# Nanobody variants against a Nudix hydrolase domain-containing protein

The target is a Nudix hydrolase domain-containing protein from the Terrabacteria group.

Target sequence: MTKIRPLALGVICRGDDLLVFEGRDHAKGETYHRPLGGGIEFGETAAEALHREFQEELAAELTSVEQIAVLENVFTFEGRPGHEIVFLFTADLIDKAFYERDEVGVVLDDGARVHWLPMADVASGKAILYPDGLADLLAARD

Starting nanobody, numbered sequentially along the chain: EVQLVESGGGLVQAGGSLRLSCVASGIIVSKSIIAWYRQPPGNERDWVATIYRTLPVYADSVKGRFTVSRDNAKNTLYLQMNSLEPEDTATYYCWDNGNKIWGQGTLVTVSS

Folding the sequences together gives this model.
């Protein structure tokens, strides 16, 4: 259905690596990557949704949560139109063990691979990072 | 309006060097992902080099021969091309990833 979805996404960095899950768009035949997070439910703030989604997806607690942008994301996924308003946060994982391994885990709900994506791979076009505009936003930060 | 203007292309013998420039307006190069691509005759555009924040990144085919750099005061991205080979013959383009804008391109021809 054609709905505008409010999302909260968490930017977790390890140096120039970004914590992402790996997804597939079968209509395009592409593997893509996105920060963890998810839909904002009725009655939640974006920050509350972010905390809840990291618990649900990775069993992870966040600290140093800071909203840094709102992105508008109009796209096609699985051959269908998508429209998202993305509340973008930087944050840190409290459990430092996550930073010590390259394969972080899987999203607990659907098994999507969670790993540290080198931003060099995004900048070279080797890896696809969603939402559009995120890589440029991160490049612009001091 | 974002514009990217490449220059510095030309004819050079194999083993020679050229420096390409990409002058940007409407964006700040140091806060952007601006990349060098090249399109050999009859082929698709291939990525060549990018600076991500402070990290230069290169295609395997040009590592050790090409150096990407920028001059923030001039809002300009450079590509120093050394040890040129005939296979480097292409039109070289700047790409602004954020705005999805190409420059007009500058032709490099490497003769044997």
């Amino acid at each position: 259905m054609t709905k505008i979805r409010p999302l909260a996404l968490g930017v977790i960095c390890r140096g120039d690596d970004l914590l992402v899950f790996e997804g597939r768009d079968h209509a395009k035949g592409e593997t893509y990557h996105r920060p963890l997070g998810g839909g904002i439910e009725f009655g939640e703030t974006a920050a509350e949704a972010l905390h809840r989604e990291f618990q649900e997806e990775l069993a992870a607690e966040l600290t140093s949560v800071e909203q840094i942008a709102v992105l508008e994301n109009v796209f096609t996924f699985e051959g269908r139109p998508g429209h998202e308003i993305v509340f973008l946060f930087t944050a840190d994982l409290i459990d430092k063990a996550f930073y010590e391994r390259d394969e972080v885990g899987v999203v607990l709900d659907d098994g999507a691979r969670v790993h540290w994506l080198p931003m060099a791979d995004v900048a070279s076009g080797k890896a696809i990072l969603y939402p559009d505009g995120l890589a440029d936003l991160l490049a612009a930060r001091d | 309006e974002v514009q990217l203007v490449e220059s510095g292309g030309g004819l050079v013998q194999a083993g020679g060097s050229l420096r390409l420039s990409c002058v940007a307006s409407g964006i700040i190069v140091s806060k952007s992902i601006i990349a060098w691509y090249r399109q050999p005759p009859g082929n698709e555009r291939d990525w060549v080099a990018t600076i991500y924040r402070t990290l230069p990144v290169y295609a395997d085919s040009v590592k050790g021969r090409f150096t990407v750099s920028r001059d923030n005061a001039k809002n300009t991205l450079y590509l120093q091309m050394n040890s040129l080979e005939p296979e480097d013959t292409a039109t070289y383009y700047c790409w602004d990833n954020g705005n999805k804008i190409w420059g007009q391109g500058t032709l490099v021809t490497v003769s044997s």

Every structure and every effect on binding described here is computed, taken from how a structure prediction model scores the interface, and none of it is measured.

## Thr50Phe with Gly98Lys

This variant changes two binder loops at once. In CDR2, Thr50 uses its side chain to hydrogen-bond to the backbone of the target's Ala123. In CDR3, Gly98 hydrogen-bonds through its own backbone to the target's Asp136. The swaps put a large aromatic ring at 50 and a long, positively charged chain at 98.

Verdict on the pair: strongly destabilizing for binding, as predicted. The model can't place either new side chain with confidence, so there are no new contacts to read. Phe50 can't make the hydrogen bond that Thr50 made, which may be part of the loss, but the two swaps can't be separated. The starting design remains the best design so far.

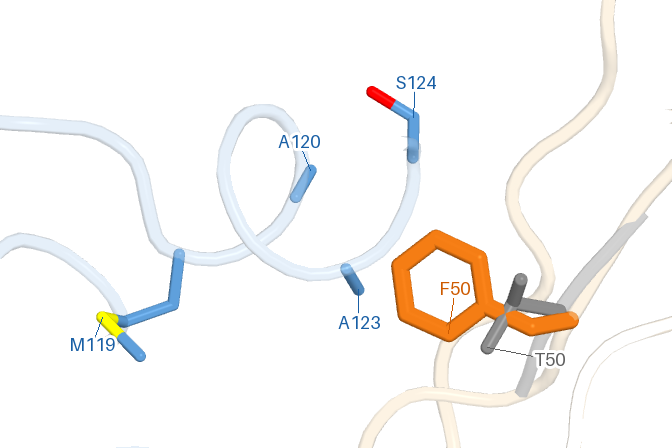
Close-up of Thr50Phe laid onto the earlier design's pose, with the old side chain in gray, the new one in orange and the target's Met119, Ala120, Ala123 and Ser124 in blue. Throughout, dashed lines are the polar contacts of just the one model drawn; a bond that most other predictions lack is treated as absent in the text.

## Asn97Arg

Asn97 sits in CDR3 and hydrogen-bonds to the target's Asp136. Next to it, the binder's Asp96 lies close to that same aspartate, a pairing of like charges. The swap replaces a neutral polar side chain with a longer, positively charged one.

The thing to know about Asn97Arg is that it is predicted to strengthen the interaction with the target. Arg97 forms a salt bridge with Asp136, and Asp96 no longer sits close to it. Elsewhere, Ile33 trades contact with Asp136 for Ala123, Tyr52 reaches the target's Asp16, and Thr50 loses its hydrogen bond to Ala123. The likely reason for the gain is opposite charges meeting. Arg97 is carried forward.

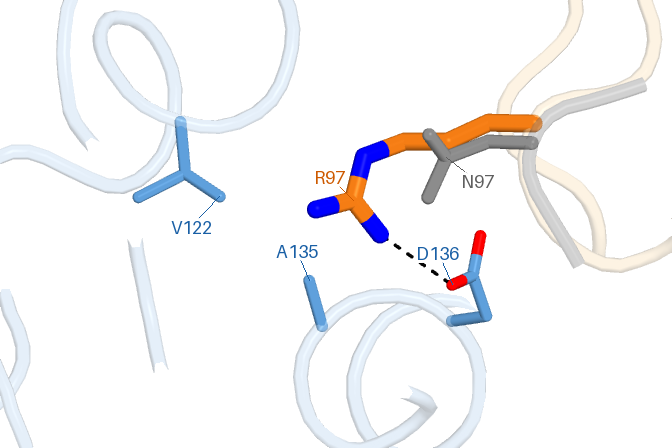
Close-up of Asn97Arg with the target's Val122, Ala135 and Asp136.

## Thr50Leu with Gly98Ala

With Arg97 in place, Thr50 only rests against the target's Ala123, while the backbone of Gly98 still hydrogen-bonds to Asp136. Thr50Leu offers a larger, fully nonpolar side chain, and Gly98Ala adds a single methyl group.

The effect of the pair on target engagement is a predicted improvement over the best design so far. Leu50 now covers both Ala123 and Ser124. Ala98 touches Asp136 without the backbone hydrogen bond, and Tyr52 gives up Ala123. Greater nonpolar contact from Leu50 is a plausible reason, though this variant alone can't divide the credit. Both swaps are carried forward.

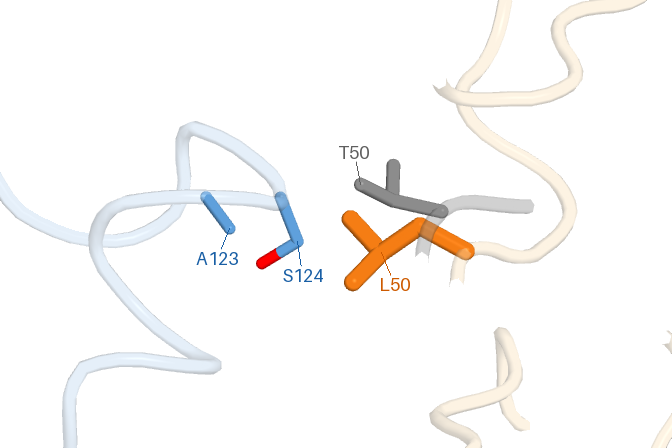
Close-up of Thr50Leu with the target's Ala123 and Ser124.

## Tyr52Thr with Arg97Lys

Tyr52, in CDR2, lies against the target's Asp16, Met119 and Ala139. Arg97 holds its salt bridge with Asp136. One swap removes an aromatic ring; the other keeps the positive charge but changes the group that carries it.

What happens to predicted binding with this pair is that it goes down, and by a lot. Neither new residue is placed confidently. Threonine is much smaller than tyrosine and has no ring to cover the same surface, which may explain some of the drop. How much Lys97 contributes is unknown. The best design so far keeps Tyr52 and Arg97.

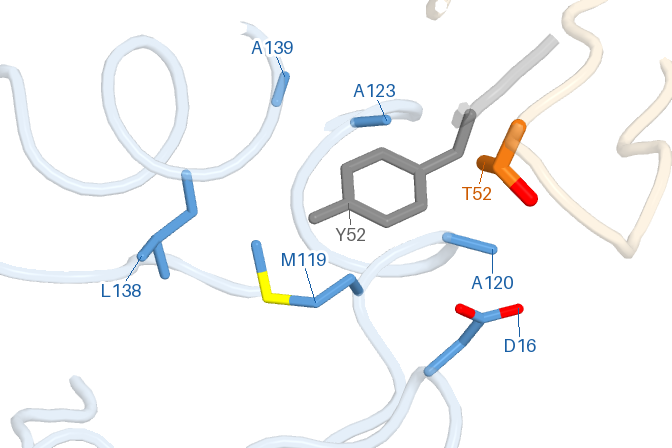
Close-up of Tyr52Thr with the target's Asp16, Met119, Ala120, Ala123, Leu138 and Ala139.

## Arg53Val with Arg97Gly

Arg53, in CDR2, forms a salt bridge with the target's Asp16, and its side chain hydrogen-bonds to the backbone of Leu138 and Arg141. Arg97 pairs with Asp136. This variant removes both positive charges.

Introducing the two swaps is predicted to lower binding to the target severely, with no reliable position for Val53 or Gly97. Neither replacement can form a salt bridge, so two acidic target residues probably lose their partners. The variant doesn't say which loss matters more. Neither swap is kept.

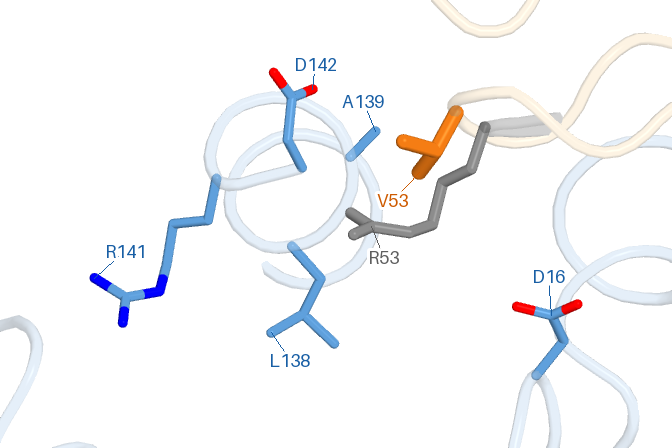
Close-up of Arg53Val with the target's Asp16, Leu138, Ala139, Arg141 and Asp142.

## Leu50Phe with Tyr52Phe

Both swaps fall in CDR2. Leu50 covers the target's Ala123 and Ser124, and Tyr52 touches Asp16, Met119 and Ala139. Leu50Phe adds an aromatic ring, while Tyr52Phe removes only a hydroxyl group.

On this prediction, the pair would make binding much weaker. Phe50 keeps Ala123 and Ser124 and adds Ala120, whereas Phe52 keeps Met119 and Ala139 but loses Asp16. The lost contact with Asp16 fits the direction of the result, but the contacts hardly account for its size. The best design so far stands.

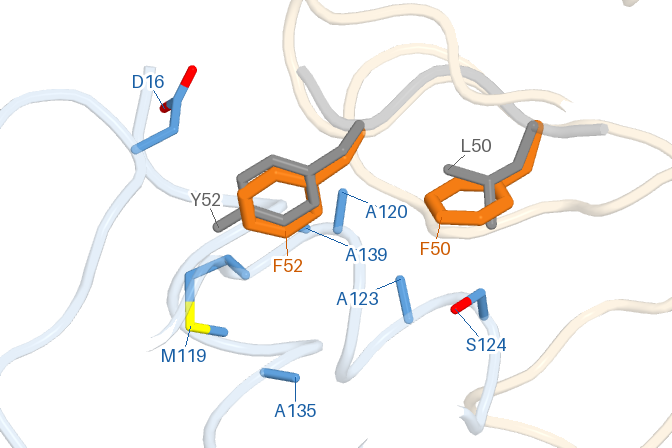
Close-up of Leu50Phe and Tyr52Phe with the target's Asp16, Met119, Ala120, Ala123, Ser124, Ala135 and Ala139.

## Arg53Phe

Here Arg53 changes alone. It brings the salt bridge with the target's Asp16 and the hydrogen bonds to the backbone of Leu138 and Arg141. Phenylalanine is bulky too, but uncharged and nonpolar.

Verdict: strongly destabilizing for binding, by the model's estimate. Phe53 has no confident placement. With nothing else altered, the loss belongs to this swap, and the likely reason is that a ring can replace neither the charge pairing nor the hydrogen bonds. Arg53 stays.

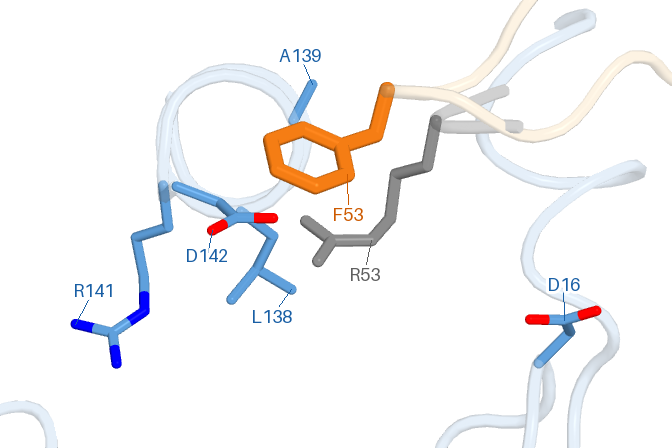
Close-up of Arg53Phe with the target's Asp16, Leu138, Ala139, Arg141 and Asp142.

## Ile33Leu with Leu50Asp

Ile33, in CDR1, nestles against three target alanines: Ala123, Ala135 and Ala139. Leu50 covers Ala123 and Ser124. The first swap exchanges one nonpolar side chain for another of the same size but different branching; the second introduces a negative charge.

The thing to know about this pair is that it is predicted to weaken the interaction with the target greatly. Neither residue is confidently placed. A charged aspartate is a poor match for the nonpolar surface that Leu50 covers, so it is the easier suspect, but Ile33Leu can't be cleared. Both original residues remain.

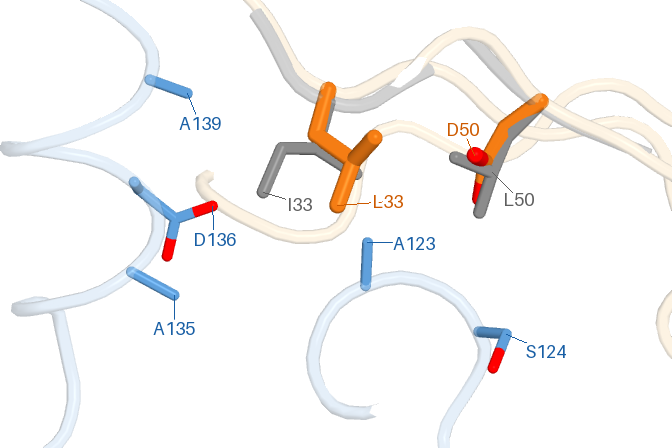
Close-up of Ile33Leu and Leu50Asp laid onto the earlier design's pose, with the target's Ala123, Ser124, Ala135, Asp136 and Ala139.

## Ser30Asp with Tyr52Phe

Ser30 sits at the edge of the interface in CDR1, making only slight contact with the target's Ala139. Tyr52 touches Asp16, Met119 and Ala139. The variant adds a negative charge at 30 and removes the tyrosine hydroxyl at 52.

Target engagement is predicted to be reduced relative to the best design so far, a plain loss. Yet Asp30 makes the same slight contact as before, and Phe52 keeps all three of its neighbors. The contacts therefore don't explain the result. Either the added charge or the missing hydroxyl could be responsible, and neither swap is adopted.

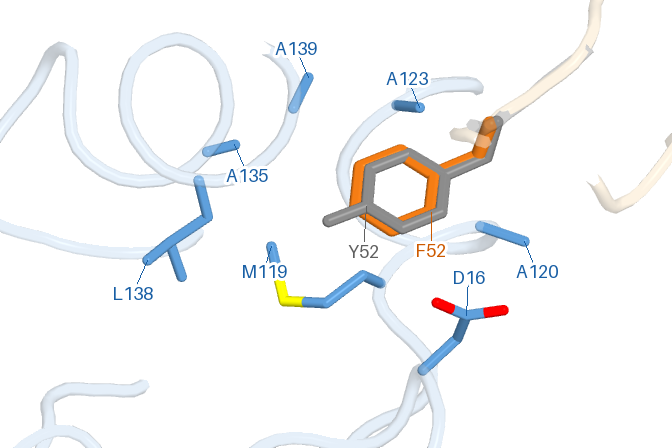
Close-up of Tyr52Phe with the target's Asp16, Met119, Ala120, Ala123, Ala135, Leu138 and Ala139.

## Ala98Gly

Ala98, in CDR3, rests against the target's Asp136. This swap takes away its methyl group and restores the glycine of the starting design, while Leu50 and Arg97 stay in place.

What happens to predicted binding with Ala98Gly is that it stays about put. The contact with Asp136 becomes a hydrogen bond from the glycine's backbone, which may offset the lost methyl contact. This also suggests that Leu50 accounts for most of the gain seen when positions 50 and 98 changed together. Ala98 is retained.

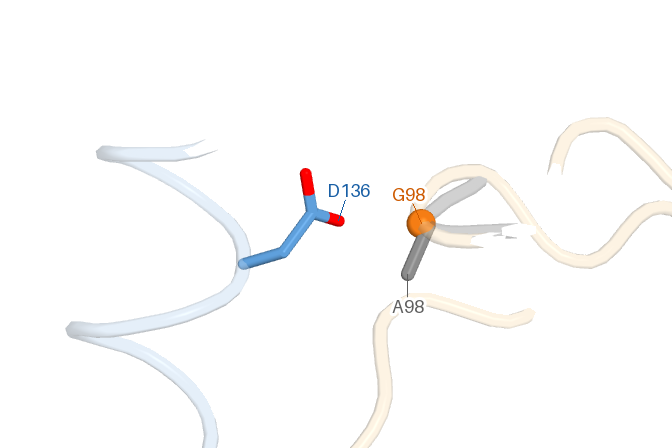
Close-up of Ala98Gly with the target's Asp136.

## Lys31Met with Arg97Leu

Lys31, in CDR1, lies along the target's Ala140, and Arg97 forms the salt bridge with Asp136. Both swaps exchange a positive charge for a nonpolar side chain.

Introducing them together is predicted to lower binding to the target by a large margin, and neither new side chain is placed with confidence. Leucine can't pair with the charge on Asp136, a likely contributor, though the share due to Met31 is unresolved. Lys31 and Arg97 stay.

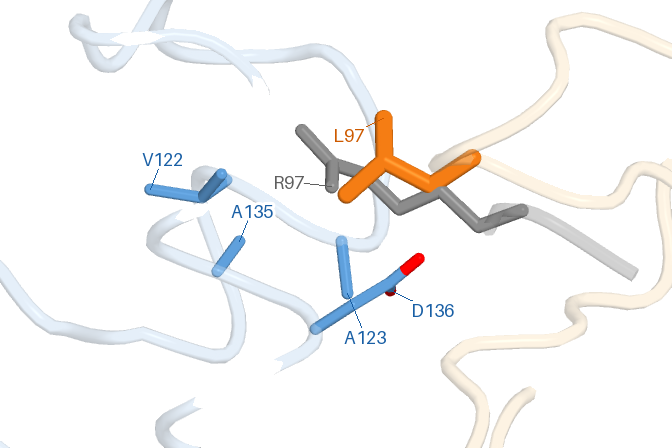
Close-up of Arg97Leu with the target's Val122, Ala123, Ala135 and Asp136.

## Leu55Tyr

Leu55 is a CDR2 residue at the margin, in slight contact with the target's Asp16. The swap brings in a larger aromatic side chain with a hydroxyl group.

On this prediction, Leu55Tyr would make binding much weaker. That is surprising from the contacts alone, since Tyr55 reaches Ala120 and the binder's Tyr52 gains Ala123. The added bulk may disturb the loop, but the contacts don't show it. Leu55 is kept.

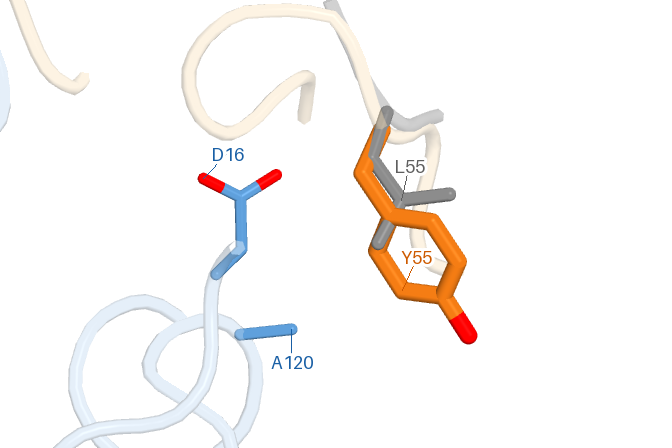
Close-up of Leu55Tyr with the target's Asp16 and Ala120.

## Arg97Val

Arg97 changes alone here, giving up its salt bridge with the target's Asp136 for a short, nonpolar side chain.

Verdict: strongly destabilizing for binding, again as a prediction. Val97 has no dependable position. As a lone swap, this ties a large loss directly to position 97, most likely because valine leaves the charge on Asp136 unpaired. The best design so far keeps Arg97.

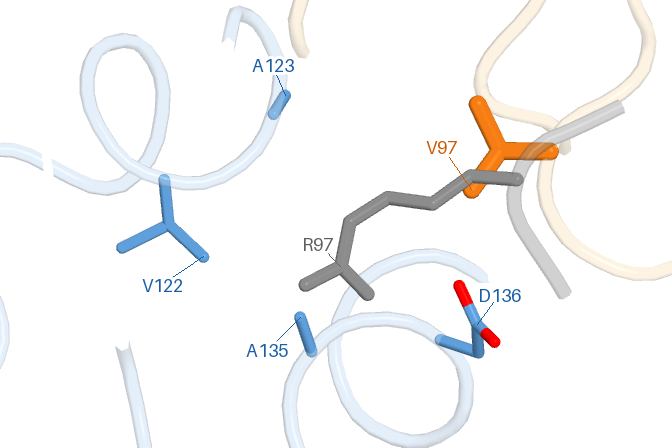
Close-up of Arg97Val with the target's Val122, Ala123, Ala135 and Asp136.

## Lys31Met with Ala98Arg

Lys31 lies along the target's Ala140, and Ala98 touches Asp136. One swap removes a positive charge from CDR1 while the other adds one to CDR3.

The thing to know about this pair is that it is predicted to weaken the interaction with the target, plainly but not drastically. Met31 still touches Ala140 and Arg98 still touches Asp136, without a salt bridge being recorded. The contacts don't explain the decline, and the two swaps can't be told apart. Neither is adopted.

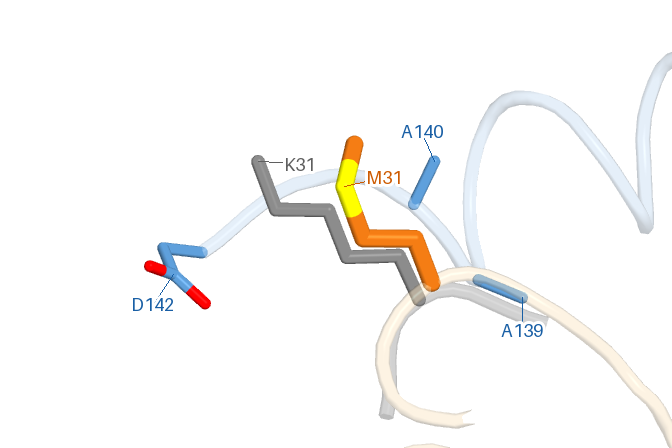
Close-up of Lys31Met with the target's Ala139, Ala140 and Asp142.

## Lys31Arg

This swap keeps the positive charge at position 31, where Lys31 lies along the target's Ala140, and changes only the group that carries it.

Target engagement is predicted to be comparable to the best design so far. Arg31 still covers Ala140 and adds a side-chain hydrogen bond to its backbone. The extra bond brings no clear gain; keeping the charge may be why nothing is lost. Lys31 remains.

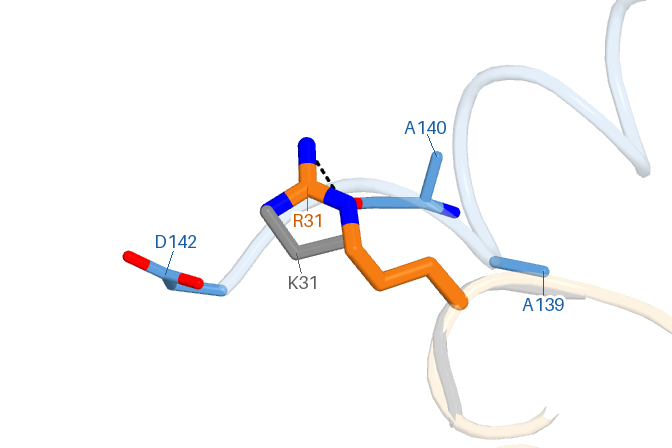
Close-up of Lys31Arg with the target's Ala139, Ala140 and Asp142.

## Lys31Glu with Arg53His

Lys31 lies along the target's Ala140. Arg53 pairs with Asp16 and hydrogen-bonds to the backbone of Leu138 and Arg141. The variant reverses the charge at 31 and puts a smaller, more weakly basic side chain at 53.

What happens to predicted binding with this pair is that it goes down sharply. Glu31 still touches Ala140. His53 hydrogen-bonds to Asp16 and to the backbone of Leu138, Ala139 and Arg141, and also rests against Ala139. Losing the salt bridge to Asp16 may outweigh those contacts, but the charge reversal at 31 could matter as well. Both original residues stay.

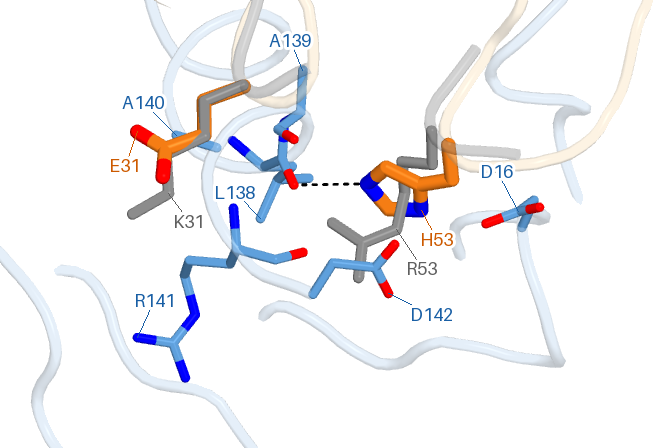
Close-up of Lys31Glu and Arg53His with the target's Asp16, Leu138, Ala139, Ala140, Arg141 and Asp142.

## Ile33His

Ile33 sits among the target's Ala123, Ala135 and Ala139. The swap replaces its nonpolar side chain with a polar, aromatic one.

Introducing Ile33His is predicted to lower binding to the target greatly, and the model finds no confident placement for the histidine. The likely reason is polarity: histidine suits a cluster of alanines less well than isoleucine does. Ile33 stays.

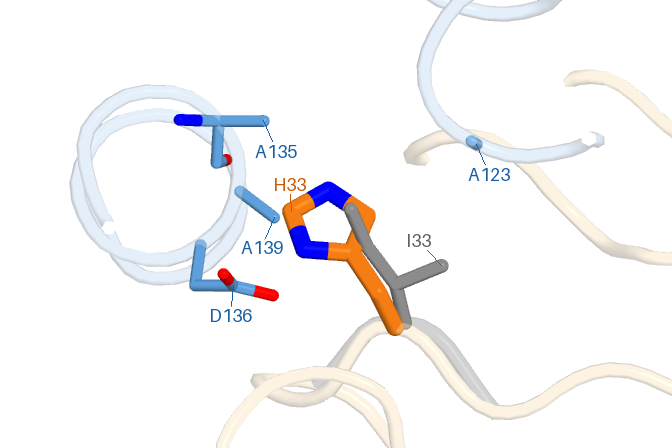
Close-up of Ile33His laid onto the earlier design's pose, with the target's Ala123, Ala135, Asp136 and Ala139.

## The best design overall

The best design carries Asn97Arg, Thr50Leu and Gly98Ala, and is predicted to bind better than the starting nanobody.

Final sequence: EVQLVESGGGLVQAGGSLRLSCVASGIIVSKSIIAWYRQPPGNERDWVALIYRTLPVYADSVKGRFTVSRDNAKNTLYLQMNSLEPEDTATYYCWDRANKIWGQGTLVTVSS

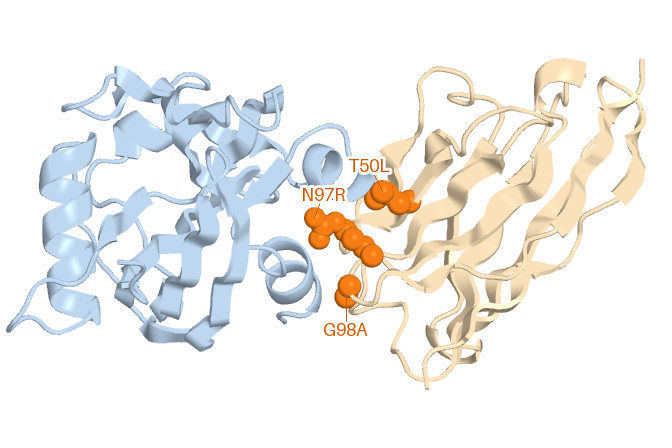
The whole final complex, with the target in pale blue, the binder in pale orange and the side chains that differ from the start as orange spheres.

## What this target wants from a binder

The predictions favor arginine at two positions that face acidic target residues: Arg97 opposite Asp136 and Arg53 opposite Asp16. Single swaps to a nonpolar residue at either one bring large predicted losses. Lysine at 97 and histidine at 53 appear only in losing pairs, so neither is settled.

Between these charges, the target's alanines favor nonpolar side chains. Ile33 suits its cluster, and histidine there is costly. Leu50 looks better than threonine; phenylalanine and aspartate at 50 appear only in losing pairs. Tyr52 is best left alone, since threonine and phenylalanine both accompany losses, though never as single swaps.

At 31, lysine and arginine are about equal, and the variants without a positive charge all do worse, always alongside another swap. At 98, glycine and alanine serve equally well, while larger, charged residues are seen only in losing pairs. Leu55 shows that more contact isn't always better: tyrosine there touches more of the target and is still predicted to bind much more weakly.